Client: The site centres on a tryptophan in a strand of my target, a CARDB domain-containing protein from an Acidobacteriota bacterium.

The target sequence is: MLSVTAVVAEDQQDVVLTGIEVSPAAPSAETLCKLTATIENTGNRAVYSFGFDVEVNGHSLPVYEKQLFLQVIEAGQSEEVALYNFWTSETGRPAPADGKLEVLVRLREARWVEVSDVEEDGETVEVWTPVGDVSGLPQTVELTLELK

The starting minibinder, 93 residues long, is: MKLKLRFVVENPELLEKFKDKILELIKELEEILESGESKSAEIEVEIKSFDELYLVWKIIAELVDQLRENGIKGSWRMYKRPGKARFVIEIKQ

Predicted complex (target, then binder):
């Protein structure tokens, strides 16, 4: 008798890089592309301060570091976050071999934070308390697109 | 030990606004470290924009990372209200 229920492993990944998207999906050699990632937080705390590495055709790209540092994903939520906008002509393409755009995104780090309200001198004050680093990182997602 | 700002600042004019308070905080932290005592230091700043919050918060986080890299138990806590943020850095030795 084989009935296998997928049992969540003891080392759950509470923060998951579930995918990336490049828009437009069929870029030409001179297209401004928007790169986004989808991050799911299934943990019981908020997560913030996302560190990403991005490569296109083997070349590292910058990311929106300020926005990613300040991005908060509440417990139980998923968010699409912008990583960078890039021109296909500016990615430092390898020698023209196959007309492909190879995108690699690595979620390298993220941090747990607790946010609560306290009363201070008759005012409500928002208190942010770091709790630790997210485990189960890095995570990598790759996407290959054909250039028109 | 000496604490340093180890990241590139996009807008040096913005940093200049907070520089004196940040340097005072760094001096206070260095005095705590030299004393060997477990103490906290704090800084309170007026924050008028998203960019100001990012700058100050990033500096605080980087200072705490620096402490941890050197084996010092450090943490930060932020008390945020409209127009103002207070950061407390606790050092346990």
């Amino acid at each position: 008798m084989l009935s296998v229920t997928a049992v969540v492993a003891e080392d759950q990944q509470d923060v998951v890089l579930t995918g990336i998207e490049v828009s437009p999906a069929a870029p030409s050699a001179e297209t401004l592309c928007k790169l986004t990632a989808t991050i799911e937080n299934t943990g019981n705390r908020a997560v913030y301060s996302f560190g990403f590495d991005v490569e296109v055709n083997g070349h590292s790209l910058p990311v929106y570091e300020k926005q990613l540092f300040l991005q908060v994903i509440e417990a139980g939520q998923s968010e699409e976050v912008a990583l960078y906008n890039f021109w296909t002509s500016e990615t430092g393409r390898p020698a023209p071999a196959d007309g492909k755009l190879e995108v690699l995104v690595r979620l390298r780090e993220a941090r747990w934070v607790e946010v609560s309200d306290v009363e201070e001198d008759g005012e409500t004050v928002e208190v942010w308390t770091p709790v630790g680093d997210v485990s189960g990182l890095p995570q990598t997602v790759e996407l290959t697109l054909e250039l028109k | 030990m000496k604490l340093k700002l180890r990241f590139v600042v996009e807008n040096p004019e913005l940093l200049e606004k907070f520089k004196d308070k940040i340097l005072e905080l760094i001096k206070e932290l260095e005095e705590i470290l030299e004393s060997g005592e477990s103490k906290s230091a704090e800084i309170e700043v007026e924050i008028k924009s998203f960019d100001e919050l990012y700058l100050v918060w990033k500096i605080i986080a980087e200072l705490v990372d620096q402490l941890r890299e050197n084996g010092i138990k450090g943490s930060w806590r932020m008390y945020k209200r409209p127009g103002k943020a207070r950061f407390v850095i606790e050092i346990k030795q």

Consultant: That tryptophan is W128. The binder's second strand pairs with the strand carrying it, while the binder's second helix lies against target F69 and L70. Every structure and outcome here is computed, with no assay behind it.

Client: The first design has binder mutations L53F and R77E. L53 has no steady contact; R77 touches target V127 and hydrogen-bonds to T129. Claim: this binds better. Agree or disagree?

Consultant: Disagree; it is predicted to bind worse. E77 keeps the T129 bond, but the binder shifts, and its F50, D51 and Y54 all lose target K66. That loss may be the cost.

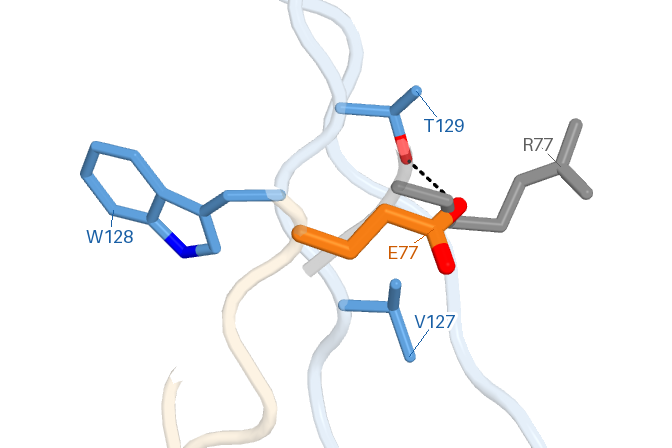
R77E beside target V127, W128 and T129, with the old side chain gray, the new one orange and target residues blue. The close-ups each come from a single predicted structure, whose polar contacts are dashed; the discussion ignores those that don't recur across predictions.

Client: What happens with Y54W and M78Y? Y54 rests on target K66, F69 and L70; M78 meets W128 through both side chain and backbone.

Consultant: Predicted binding weakens. Y78 retains those contacts, but W54 trades target L70 for E65, and binder W76 loses W128. The larger rings may disturb the fit.

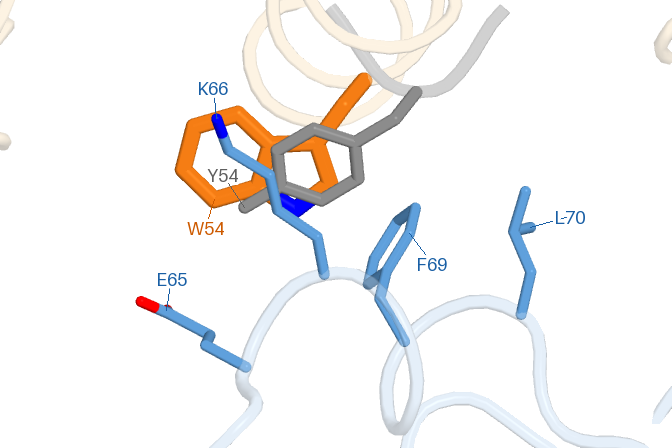
Y54W with target E65, K66, F69 and L70.

Client: How do W57A and R77Y affect recognition? W57, on the helix, touches target Y48, F69, L70 and W128; R77 meets V127 and T129.

Consultant: Modelled recognition suffers badly, and no reliable binding arrangement emerges. Removing a ring that spans so much hydrophobic surface is a plausible cause, though R77Y may contribute.

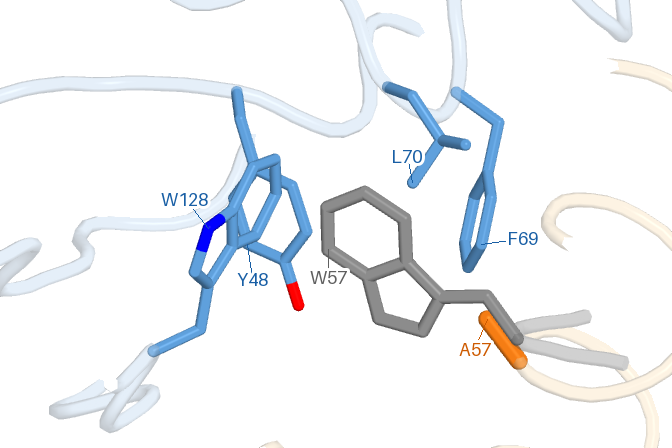
W57A with target Y48, F69, L70 and W128.

Client: After F50K and R77E, does binding go down? F50 lies against target K66 and L70, and R77 against V127 and T129.

Consultant: No, predicted binding goes up, and this becomes the baseline for further designs. K50 only grazes target L70, and E77 rests on T129. The contacts don't explain the gain, and neither mutation can take sole credit.

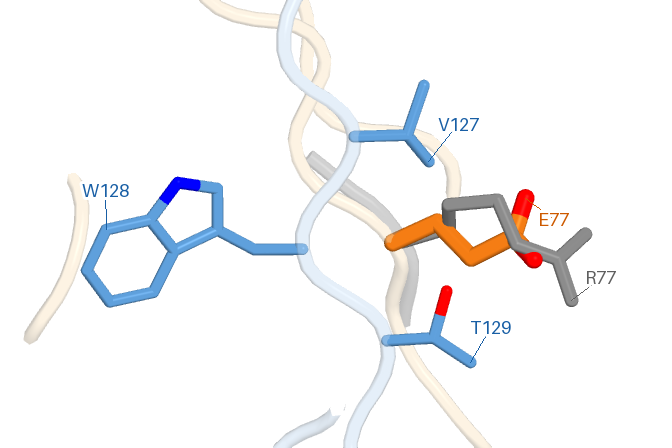
R77E near target V127, W128 and T129.

Client: M78 pairs backbones with target W128, and K80 with E126, where it also forms a salt bridge. Would you agree that M78Y with K80E beats the baseline?

Consultant: No; it is predicted to bind far worse, without a dependable placement. Glutamate probably repels target E126, and the tyrosine may crowd the paired strands.

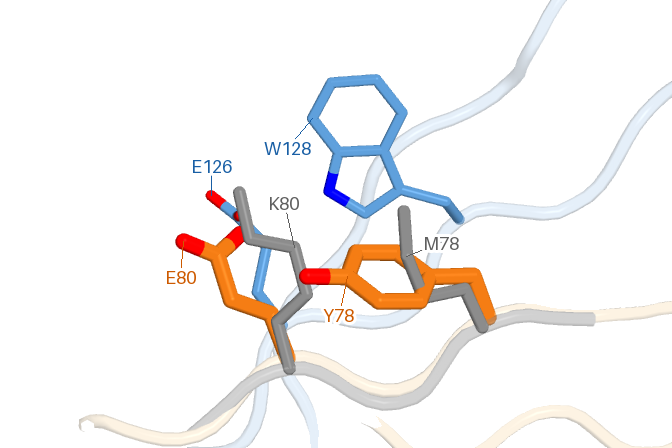
K80E and M78Y laid onto the baseline's pose, with target E126 and W128.

Client: What if we go with M78I and R81Y? M78 lies on target W128; R81 forms salt bridges with E120 and E123 and touches V125.

Consultant: Computed binding gets weaker, despite new contacts such as a salt bridge from binder K50 to target E74. I78 keeps W128, while Y81 keeps V125 and hydrogen-bonds to E120. A neutral ring likely suits that acidic pair less than arginine does.

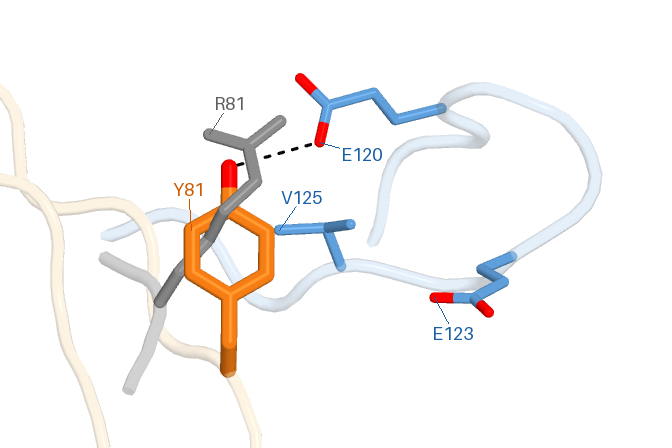
R81Y with target E120, E123 and V125.

Client: Help me understand Y54Q with Y79H. Y54 covers target K66, F69 and L70; Y79, on the strand, covers V125 and V127.

Consultant: Predicted recognition suffers greatly, and the binder's position becomes uncertain. Both replacements are smaller and polar, so they probably cover these greasy patches poorly.

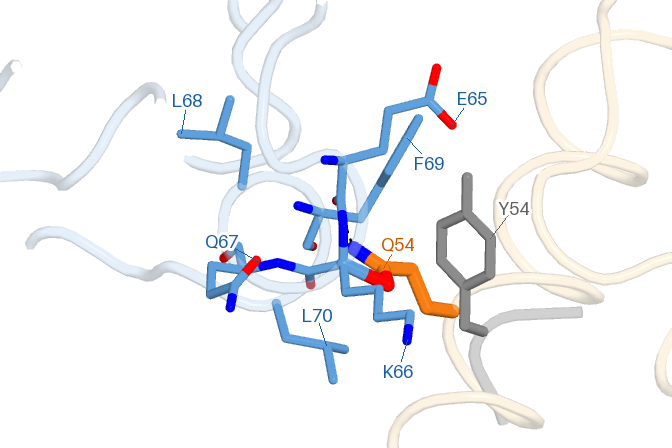
Y54Q beside the target stretch from E65 to L70.

Client: Does binding drop after L53N and W76F? L53 just brushes target L70, while W76, on the strand, contacts Y48, W128 and P130.

Consultant: Yes, sharply, in the prediction. N53 still brushes L70, but F76 keeps only P130, and new contacts from binder W57 and E77 don't compensate. Phenylalanine seems too small to bridge the cluster, though asparagine could also unsettle the helix.

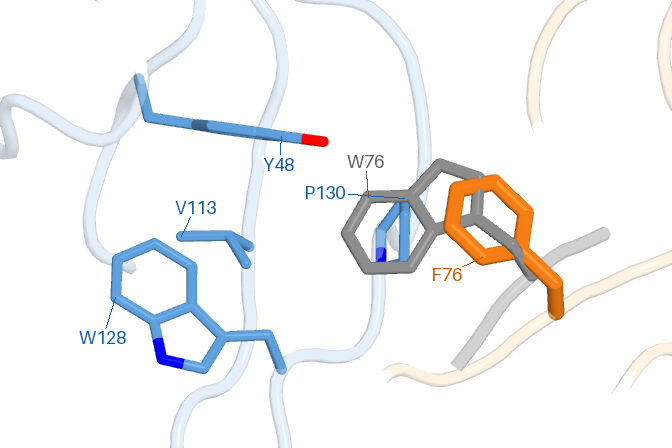
W76F with target Y48, V113, W128 and P130.

Client: D51 forms a salt bridge with target K66, and Y54 sits on K66, F69 and L70. Claim: D51Y with Y54K is a better binder than the baseline.

Consultant: I disagree; expected binding is much worse. Y51 has no lasting partner, K54 retains only target L70, and binder W76 loses W128. Giving up an acid and adding a positive charge near K66 probably loosens the helix's hold.

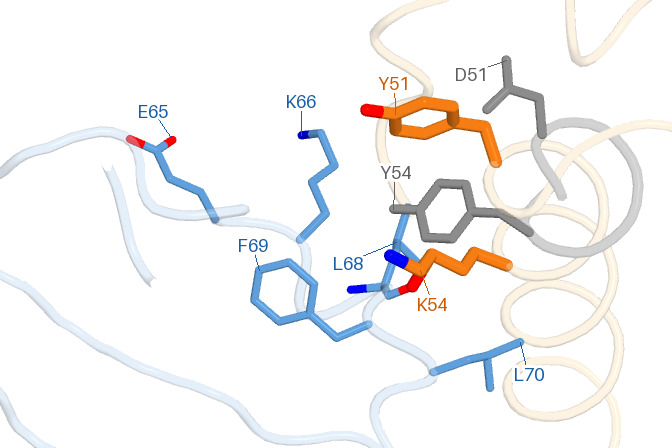
Y54K and D51Y with target E65, K66, L68, F69 and L70.

Client: What happens with W57M and W76T? Both tryptophans touch target Y48 and W128; W57 also reaches F69 and L70, and W76 reaches P130.

Consultant: Modelled binding gets far weaker, with no trustworthy complex. Methionine and threonine presumably cannot replace the broad, flat surfaces that meet the target's aromatic rings.

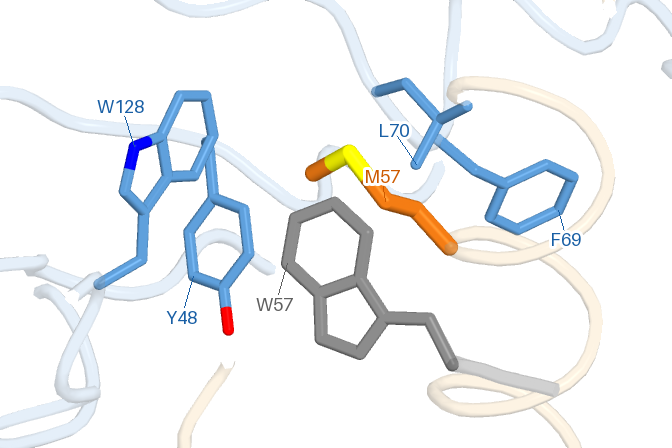
W57M with target Y48, F69, L70 and W128.

Client: I wonder how W76V and R81K affect recognition. W76 sits among target Y48, W128 and P130; R81 engages E120, E123 and V125.

Consultant: It is predicted to suffer severely, leaving no convincing placement. Lysine preserves the charge, so I suspect the missing tryptophan more, but this design doesn't separate them.

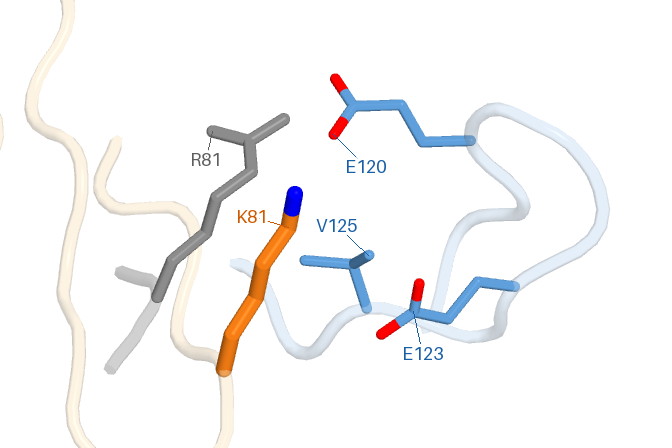
R81K with target E120, E123 and V125.

Client: Is binding lower after D51E and K58R? D51 pairs with target K66; K58, on the same helix, forms a salt bridge with E65 and touches F69.

Consultant: Yes, predicted binding goes down. E51 hardly reaches K66, R58 keeps F69 but loses E65, and binder R81 leaves target V125. The charges are unchanged, which suggests these bridges depend on side-chain length and shape.

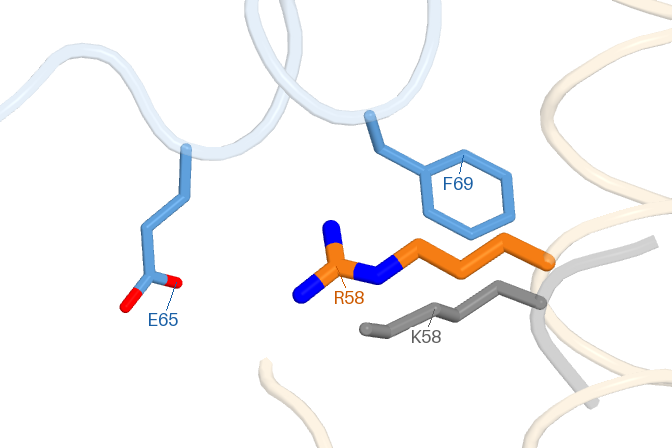
K58R with target E65 and F69.

Client: Y79 lies over target V125 and V127, and K80 holds E126 by backbone and charge. Suppose I claim Y79S with K80Q binds better. Do you agree?

Consultant: No; computed binding is far worse, and the arrangement is unreliable. Serine offers the valines little surface and glutamine cannot form a salt bridge, so the strand pairing may lose support on both faces.

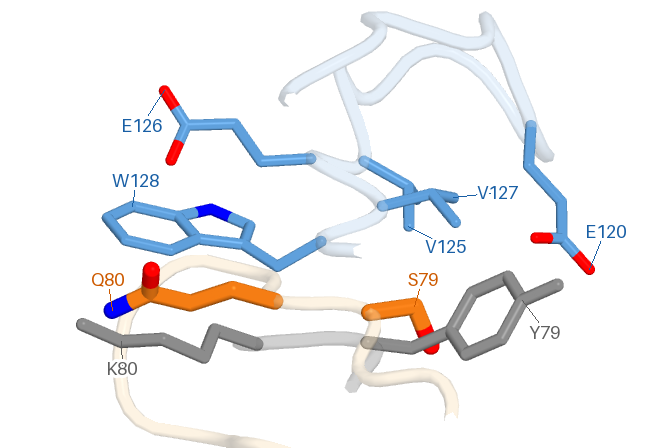
Y79S and K80Q with target E120, V125, E126, V127 and W128.

Client: What becomes of binding with Y54E and R81Y? Y54 contacts target K66, F69 and L70; R81 contacts E120, E123 and V125.

Consultant: It is expected to weaken greatly. E54 keeps only L70, Y81 swaps the salt bridges for a hydrogen bond to E120, and binder W76 loses target W128. Both charges at position 54 now appear in much poorer designs, hinting that the ring's packing matters there.

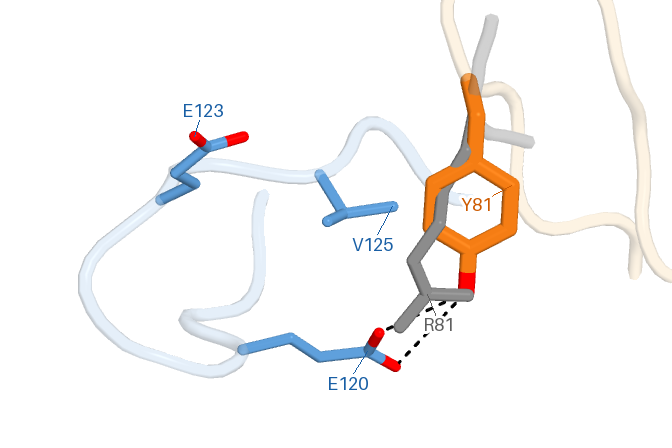
R81Y near target E120, E123 and V125.

Client: What is the effect of L53F and A61V on recognition? Both are helix positions with only glancing contact, L53 with target L70 and A61 with F69.

Consultant: Predicted recognition improves greatly, making this the new baseline. V61 settles against target L68, F53 skims W128, and binder K58 gains a hydrogen bond to L68's backbone. Valine may fill space that alanine leaves empty, though its share isn't isolated from phenylalanine's.

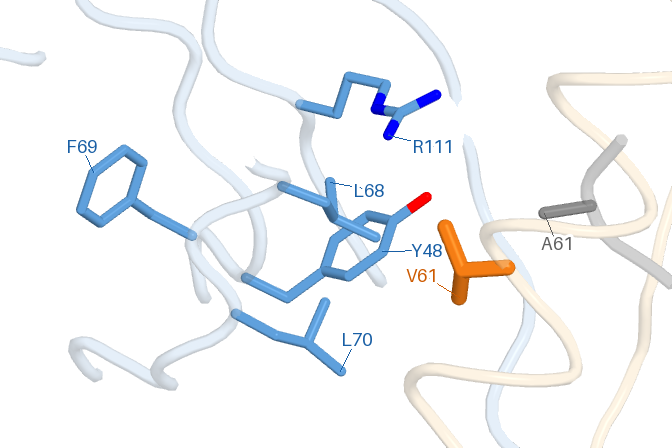
A61V with target Y48, L68, F69, L70 and R111.

Client: After W76V and K80V, does binding fall? W76 touches target Y48, W128 and P130; K80 now leans on W128 while pairing backbones with E126.

Consultant: Yes, predicted binding falls steeply, and no credible complex emerges. Valine suits strands, but it is probably too short to replace either side chain around target W128.

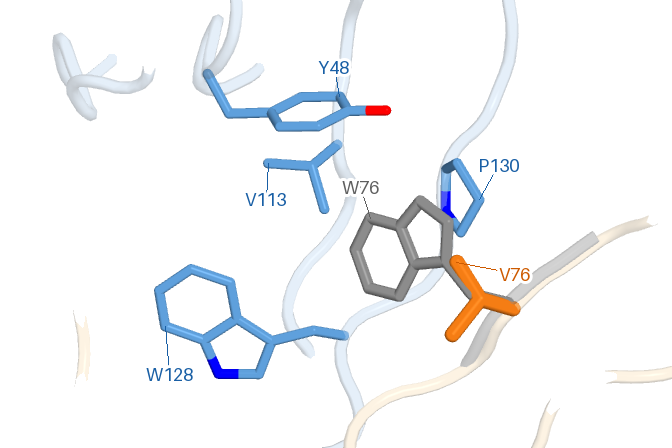
W76V laid onto the baseline's pose, with target Y48, V113, W128 and P130.

Client: Which design is best overall?

Consultant: The one carrying F50K, L53F, A61V and R77E. It is predicted to bind far better than the start, with a confidently modelled interface.

Its sequence is: MKLKLRFVVENPELLEKFKDKILELIKELEEILESGESKSAEIEVEIKSKDEFYLVWKIIVELVDQLRENGIKGSWEMYKRPGKARFVIEIKQ

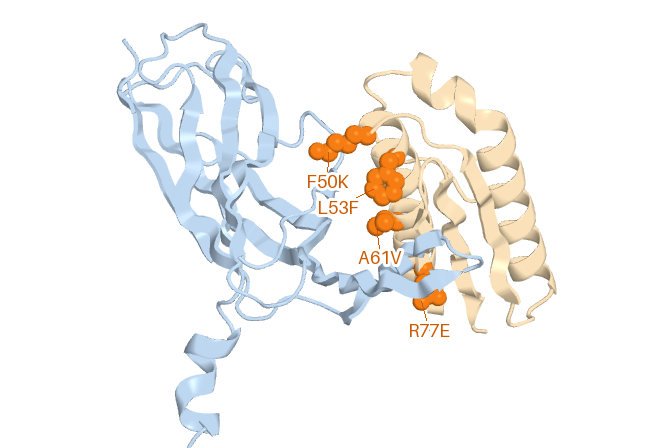
The final complex, target pale blue and binder pale orange, with side chains that differ from the start as orange spheres.

Client: So what does this target want from a binder?

Consultant: The mutations come in pairs, so individual preferences are inferred. The predictions favor binder tryptophans at 57 and 76, both against target Y48 and W128. On the binder's helix, they favor Y54 on target L70 and bonded to V72's backbone, K58 and a small hydrophobic V61 at target L68, and an acidic D65, never varied, opposite target R111.

On the binder's strand, they favor M78 and K80 pairing backbones with target W128 and E126, an aromatic Y79 over target V125 and V127, and a positive R81 at target E120. Binder positions 50, 53 and 77 accept change, although L53F and R77E each appear in an improved design and fare worse as a pair on the starting one. The predictions argue against shrinking the interface aromatics, putting a charge at 54, removing the positive charges at 80 and 81, or assuming that a swap with the same charge is harmless.